Design review of a minibinder against NsrR

The target is the HTH-type transcriptional repressor NsrR.

Target sequence: MQLTNFTDFGLRALIYLGSLPEGELTSITVVTETFDVSRNHMVKIINKLGQEGYVKTIRGKNGGICLGKPADQIIIGDVIRAIEPLQVVNCAPEFCHITPACRLKGALAKAKQAFLDELDKHTIQDMLTDNSELLILLKRI

Starting binder sequence: GPNEEDFTEEEYDAIFDLILEEFMRQNGLDPDSDEGTDRLFNIDIWESFNAYLARKFAEYRAAKRAQ

Co-folded model of the target and the binder:
């Protein structure tokens, strides 16, 4: 199972922004250089994260982007619910004749919930704390 | 998201890129440069760009449904 590229890079962008020292701003160019993503794709990602309140912009010539809330308040499961399409199967009647009695739908719904329940235990800060190897890879130190 | 209900992912991405370029040029930003893109996020993106984006996508939805 694999998250969409949009969601994968969205989570990575939040981890990168969380790695910034308090009060430090960055730019789309810096974030794009950190990941193998086109400039316009990163614009779409940052725009969506901003709409959801996870990223904020500071206006003006010396402005930039940063986290919209503290990294320890960004629950990974919530980010995924906001930006990942989570439909596992199409059980609409026109696609699946056995939908009313389909145990597969129920089992997959439980699996989806277990996936989200695990991610609800983790914040962006949890990815960063005591993780100097990550900070080196993100070129923060 | 909500804007993807009427469009495939490919259609949405293409339309988004057109709208972004239009908005950037209207605001004196070079859409082909890192500086232009970085400056996009230094303006009032959440009022101006997102309002523009919503209006333009509504126009594209209306045009698609008229087919």
């Amino acid at each position: 199972m694999q998250l969409t590229n949009f969601t994968d890079f969205g989570l990575r962008a939040l981890i990168y922004l969380g790695s910034l020292p308090e009060g430090e701003l960055t730019s789309i160019t810096v974030v794009t250089e950190t990941f193998d993503v086109s400039r316009n794709h990163m614009v779409k990602i940052i725009n969506k994260l901003g709409q959801e309140g996870y990223v904020k912009t500071i206006r003006g010539k010396n402005g930039g982007i940063c986290l919209g809330k503290p990294a320890d308040q960004i629950i990974i499961g919530d980010v995924i619910r906001a930006i990942e399409p989570l439909q596992v199967v199409n059980c609409a009647p026109e696609f699946c004749h056995i939908t009313p009695a389909c145990r597969l739908k129920g089992a997959l719904a439980k699996a989806k919930q277990a996936f989200l329940d695990e991610l609800d235990k983790h914040t962006i800060q949890d990815m960063l704390t005591d993780n100097s190897e990550l900070l080196i890879l993100l070129k923060r130190i | 998201g909500p804007n993807e209900e009427d469009f495939t992912e490919e259609e949405y991405d293409a339309i988004f890129d057109l709208i972004l370029e239009e908005f950037m040029r209207q605001n004196g930003l070079d859409p082909d440069s890192d500086e232009g893109t970085d400056r996009l996020f230094n303006i009032d993106i959440w009022e101006s760009f997102n309002a523009y984006l919503a209006r333009k996508f509504a126009e594209y939805r209306a045009a698609k449904r008229a087919q």

All structures and binding outcomes here are computed predictions, not measurements.

The first mutant combines P31Q, F41V and N42Y. Binder P31 grazes target R39, F41 rests against target I28, V43, I46 and T57, and N42 hydrogen-bonds to the target backbone at G60 and G64. The prediction is that binding goes down from the starting design. No reliable bound structure emerges, so contacts cannot explain the loss, though tyrosine may be too bulky for this stretch of target backbone.

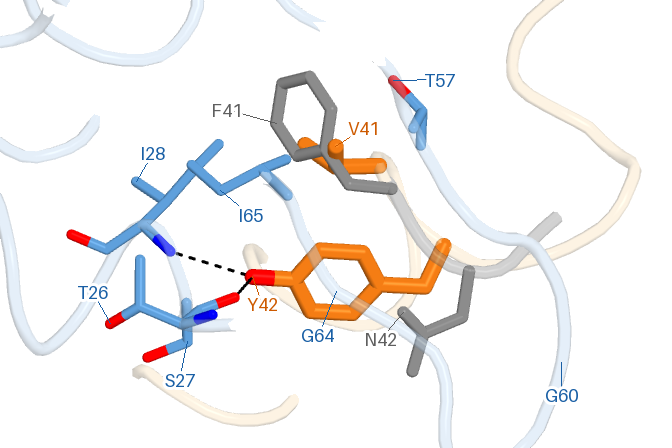
Binder N42Y and F41V near target I28, T57, G60 and G64, with old side chains gray, new ones orange and target residues blue. Dashes in these pictures mark polar contacts in a single prediction; only those that persist from model to model count as bonds in the text.

The next mutant pairs F41V, in the second helix, with N50Q, whose asparagine in the third helix hydrogen-bonds to target N47 and Q51. The pair is predicted to make the binder neither appreciably tighter nor looser, and is not kept. Of the phenylalanine's partners, V41 retains only target I28, while Q50 bonds only to target N47. A smaller hydrophobic residue seems tolerable, perhaps helped by new packing of binder L20 and W46 against target N40 and V43, respectively.

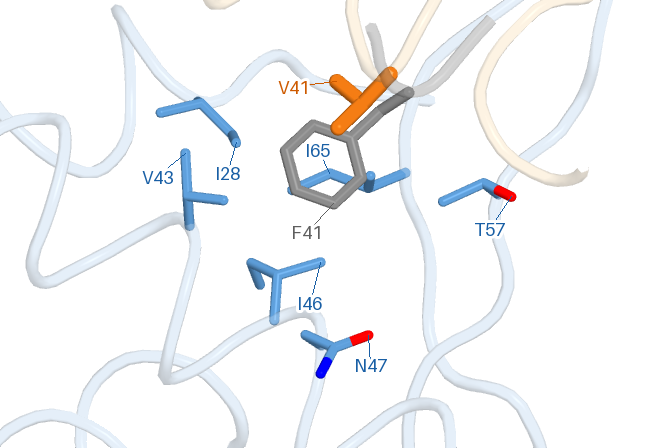
Binder F41V among target I28, V43, I46 and T57.

G1N changes the binder's first residue, which has no lasting contact with the target. With this substitution, the binder is expected to bind about equally well, so the starting design stays. N1 brushes target K48, probably too lightly to matter, while binder W46 and N50 lose contacts at no evident cost.

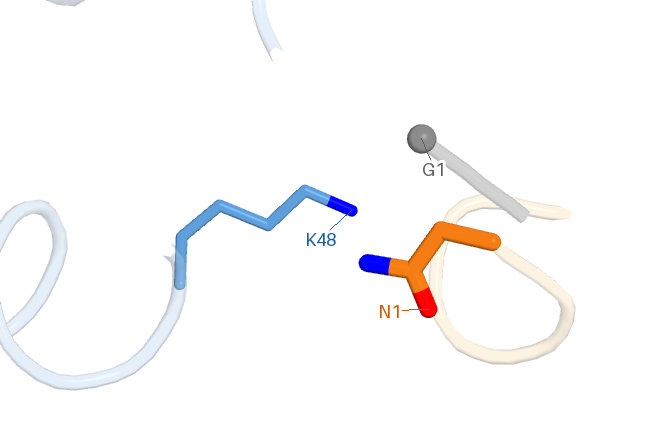
Binder G1N beside target K48.

F16W, D44E and F49N replace residues that lie against target K44, R59 and N47, respectively, with D44 also forming a salt bridge. After these substitutions, the binder is predicted to bind more loosely. W16 reaches target K44 and N47, but E44 loses the salt bridge and N49 only skims N47. Either loss could outweigh the added reach of tryptophan.

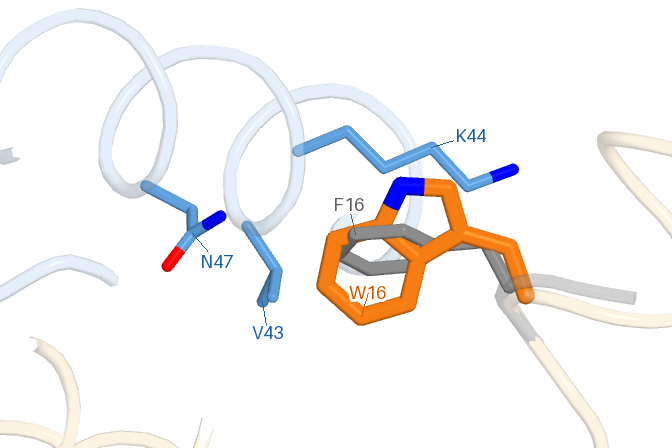
Binder F16W with target V43, K44 and N47.

L40F enlarges a second-helix leucine that sits just within reach of target V43. Once it is introduced, the modelled interaction weakens. F40 touches V43 as lightly as the leucine does, so the contacts leave the result unexplained.

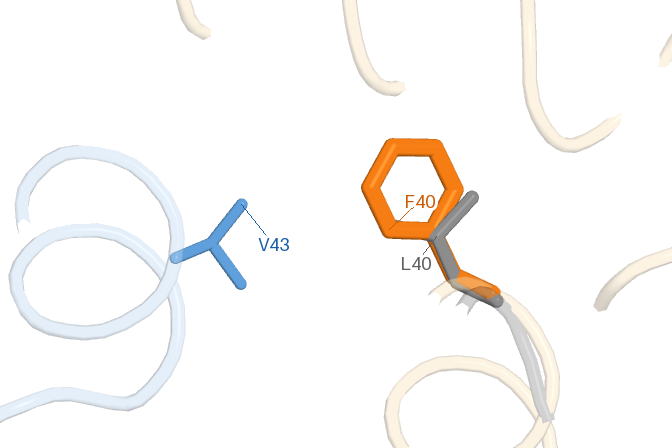
Binder L40F beside target V43.

N42M, I45V and F49L come together. Binder N42 bonds to the backbone of target G60 and G64, I45 has no regular partner on the target, and F49 leans on target N47. Predicted affinity turns out lower. M42 lies against target G63 and G64 without those hydrogen bonds, and L49 hardly reaches N47. Exposed backbone probably suits a polar neighbor better, although the other substitutions may share the blame.

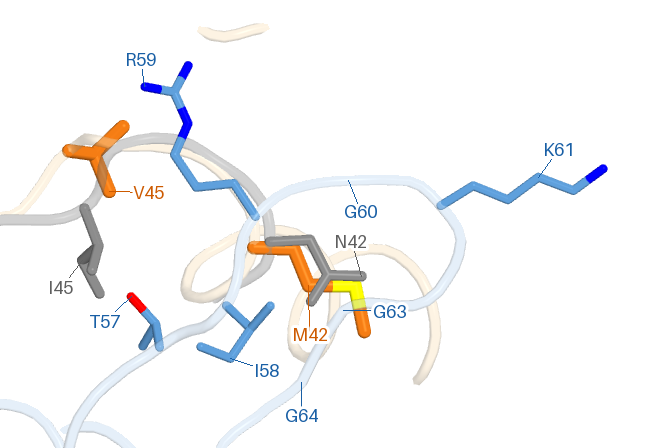
Binder N42M and I45V with target R59, G60, G63 and G64.

F16E puts a charge in the first helix, where the phenylalanine lies along target K44. The computed call is that binding is down, and the mutant cannot be placed on the target with confidence. Glutamate beside lysine might look attractive, but much of a lysine side chain is hydrocarbon. The ring probably covers that nonpolar stem in a way a carboxylate cannot.

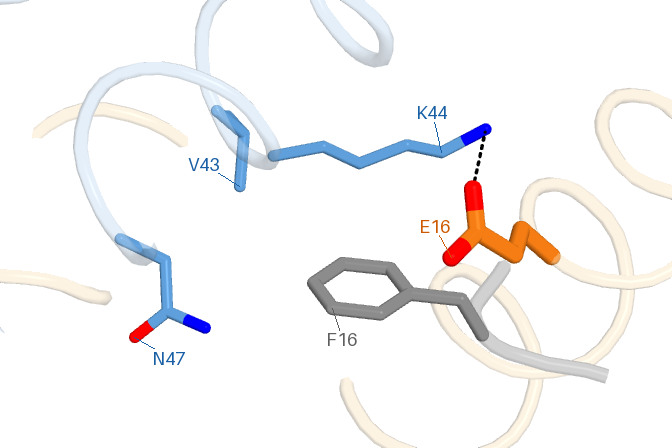
Binder F16E with target V43, K44 and N47.

D13L, D44A and F49Q replace an aspartate against target K44, the aspartate bridging to target R59 and the ring against target N47. They are predicted to make a far looser binder than the best design so far, which is still the starting one. No dependable complex is available to inspect. Removing acids that face basic target residues is a plausible cause, inseparable here from the loss of the ring.

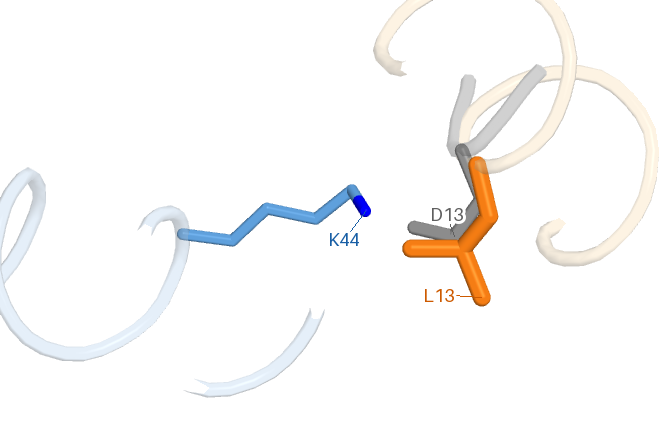
Binder D13L beside target K44.

The next mutant carries N42D, W46F and N50Q. Binder N42 bonds to the backbone of target G60 and G64, W46 covers target G50 and T57, and N50 bonds to target N47 and Q51. With these substitutions, the binder is expected to bind better, and all three are carried forward in the new best design so far.

D42 lightly touches target G60, K61 and G63, F46 settles against target N47 and T57, and Q50 keeps the bond to N47. The aspartate may benefit from the positive charge of K61, and the smaller ring may fit more easily. No substitution can be credited alone, and the gain comes despite lost hydrogen bonds.

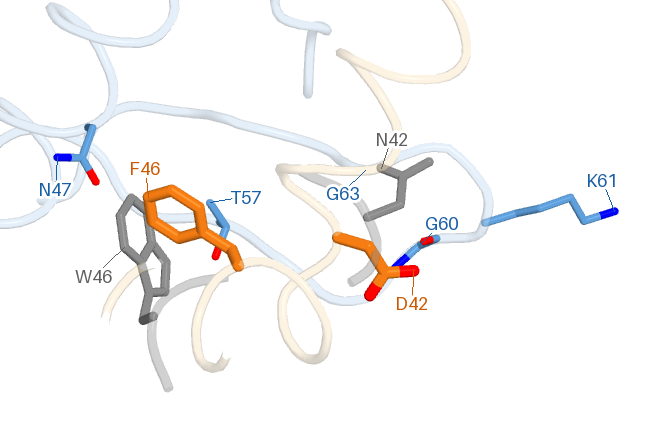
Binder W46F and N42D near target N47, T57, G60 and K61, with the old binder laid onto the new pose.

On this background, F16E and F46N replace one ring lying against target V43 and K44 and another against target N47 and T57. After the pair, the binder is predicted to bind far more loosely, with no trustworthy placement on the target. F16E is already unfavorable alone in the starting design, and making a second aromatic position polar probably strips away more packing.

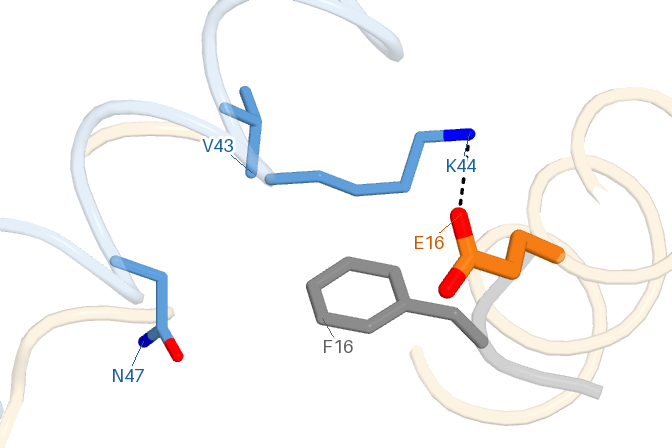
Binder F16E facing target V43, K44 and N47.

S33D changes a loop serine that grazes target R39, while D42N restores asparagine where the aspartate skims target G60, K61 and G63. Once both are introduced, the modelled interaction weakens sharply. D33 still only grazes R39, and N42 lightly meets target I58, R59 and G60. These faint contacts do not explain so large a drop. Losing the charge near K61 may matter, as may adding an acid between binder D32 and D34.

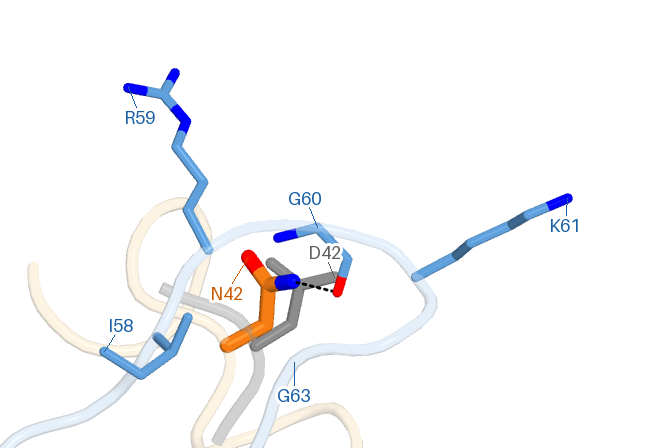
Binder D42N with target I58, R59, G60, K61 and G63.

D17L, D34E and F46I alter the salt-bridge partners of target K44 and R39, along with the ring against target N47 and T57. Computed affinity comes out lower. Both salt bridges disappear: L17 rests on target N40 instead, and E34 stays against target T29, close to the like charge of target E33. I46 scarcely reaches the ring's partners. Lost charge pairing and thinner packing could each contribute.

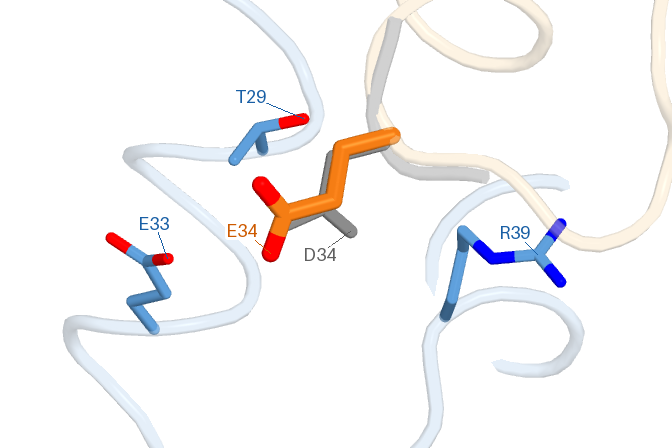
Binder D34E with target T29, E33 and R39.

D38S shortens a second-helix aspartate that hydrogen-bonds to both the backbone and the side chain of target T29. The prediction has binding far down, and no convincing bound arrangement is found. As a lone substitution, this points to D38 as an anchor. Serine can form hydrogen bonds too, but probably lacks the reach and the paired oxygens this site calls for.

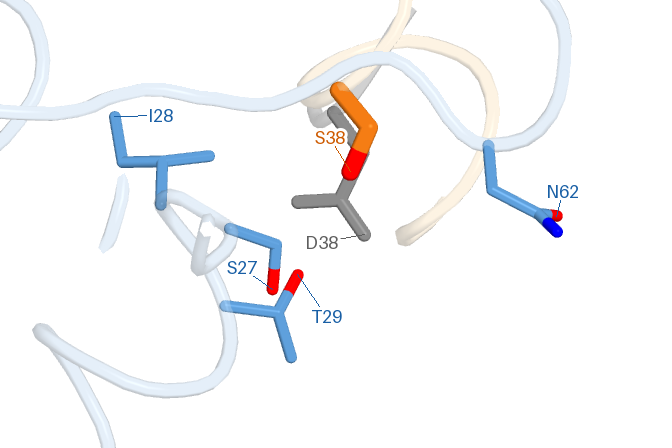
Binder D38S with target S27, I28, T29 and N62.

D34I and F41N are made together. Binder D34 contacts target T29 and bridges to R39, while F41 sits among target I28, V43, I46, T57 and I65. The pair is predicted to give a much looser binder than the best design so far, and its position on the target is uncertain. An amide in a largely hydrophobic patch is a likely cost, as is an isoleucine side chain that cannot bond to R39.

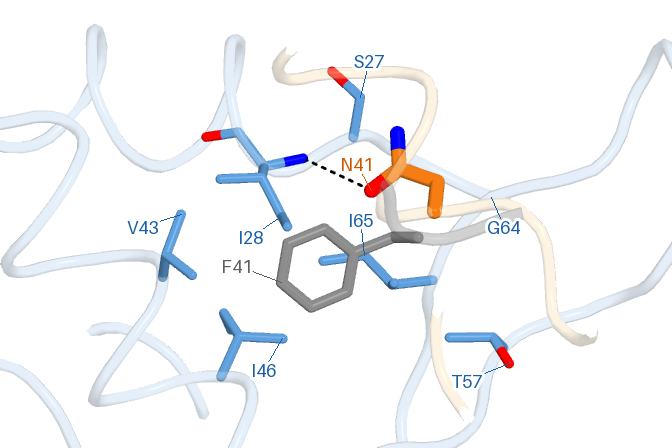
Binder F41N among target I28, V43, I46, T57 and I65.

I43P changes the first residue of the third helix, where isoleucine lies against target T57 and R59. With proline there, the binder is expected to bind better, and the substitution joins the best design so far. P43 keeps both partners and adds target I58. Proline often suits the start of a helix, where its missing backbone hydrogen costs little, so it may steady this turn as well as fit the target strand.

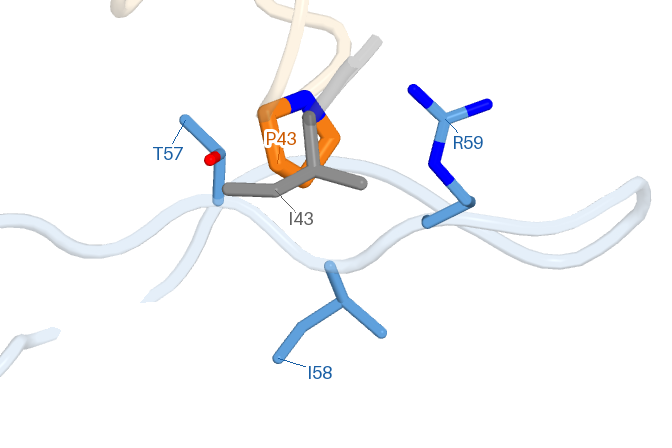
Binder I43P with target T57, I58 and R59.

D34N and F41M follow. The aspartate bridges to target R39 but sits near target E33, and the ring occupies the patch around target I28, V43 and I65. After these substitutions, the binder is predicted to bind tighter, and both are kept.

N34 hydrogen-bonds to R39 and still rests on target T29. M41 contacts target I28 and I65, and binder F46 now reaches target I46. The neutral amide may relieve repulsion from E33 while holding R39, and flexible methionine may let its neighbors settle. Their separate contributions are unknown.

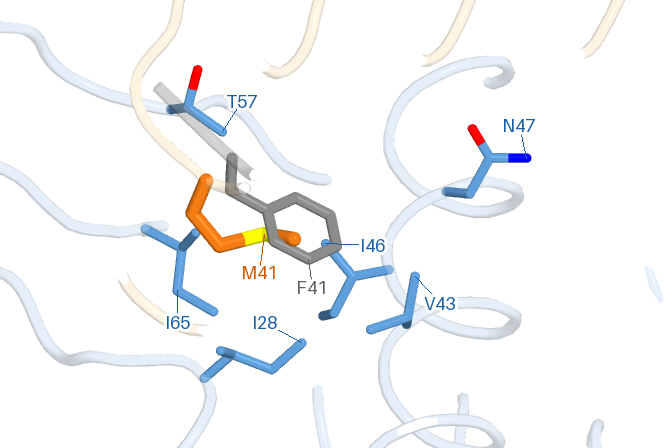
Binder F41M among target I28, V43, I46 and I65.

L40K, F49S and Q50M replace a leucine against target V43, a ring that now only brushes V43, and a glutamine bonded to target N47. Once they are introduced, the modelled interaction weakens greatly, leaving no reliable structure to read. A charge beside valine, a lost hydrogen bond and the removal of a ring that may support the binder's own fold are all possible causes.

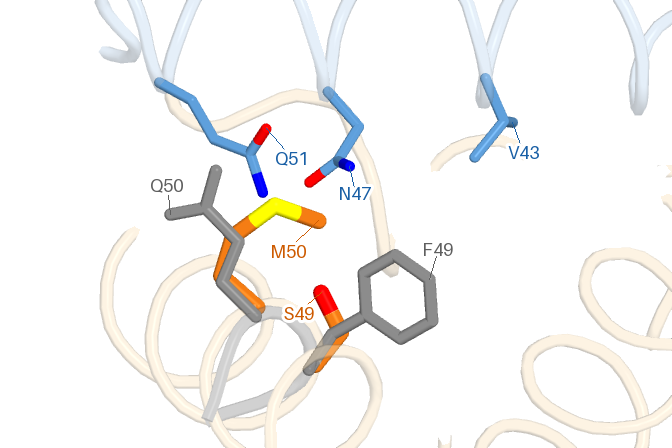
Binder Q50M and F49S near target V43, N47 and Q51, with the mutant laid onto the earlier design's pose.

M41N alone replaces the methionine lying against target I28 and I65. Predicted affinity turns out far lower. N41 still meets target S27, G64 and I65, and even hydrogen-bonds to the backbone of I28. That bond apparently cannot repay the cost of burying a polar group among nonpolar ones. This reading fits the tolerance of phenylalanine, methionine and, in one combination, valine at this position.

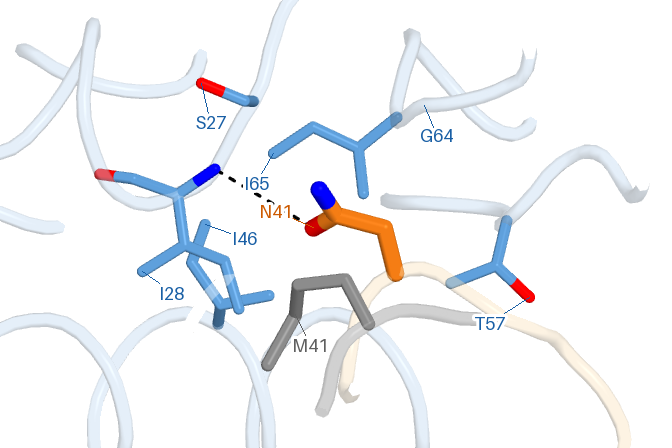
Binder M41N with target S27, I28, G64 and I65.

The best design overall carries D34N, F41M, N42D, I43P, W46F and N50Q. It is predicted to bind far better than the starting design, and its interface is modelled with confidence.

Final binder sequence: GPNEEDFTEEEYDAIFDLILEEFMRQNGLDPDSNEGTDRLMDPDIFESFQAYLARKFAEYRAAKRAQ

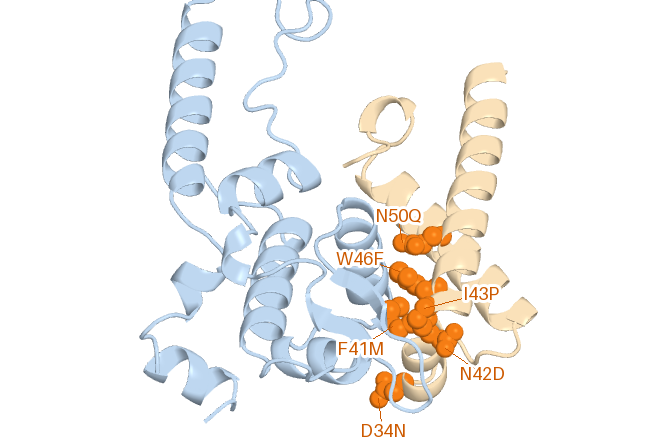
The whole final complex, with the target pale blue, the binder pale orange and the side chains that differ from the start as orange spheres.

The predictions favor a binder that covers the nonpolar surface around target I28, V43, I46 and I65 and meets the surrounding polar groups with matching partners. Single substitutions give the firmest guidance: a hydrophobic residue at binder position 41, aspartate at 38 for target T29, phenylalanine at 16 against target V43 and K44, proline at 43 against target T57 to R59, and leucine rather than phenylalanine at 40.

Combined substitutions suggest, less certainly, asparagine at binder position 34 for target R39, aspartate at 42 near target K61, and phenylalanine at 46 with an amide at 50 around target N47. They also favor keeping binder F49, along with the aspartates at 13, 17 and 44 that pair with target K44 and R59. The changes to avoid are polar or charged side chains at the hydrophobic positions, especially 16 and 41, a shorter side chain at 38, and loss of the acids facing K44 and R59.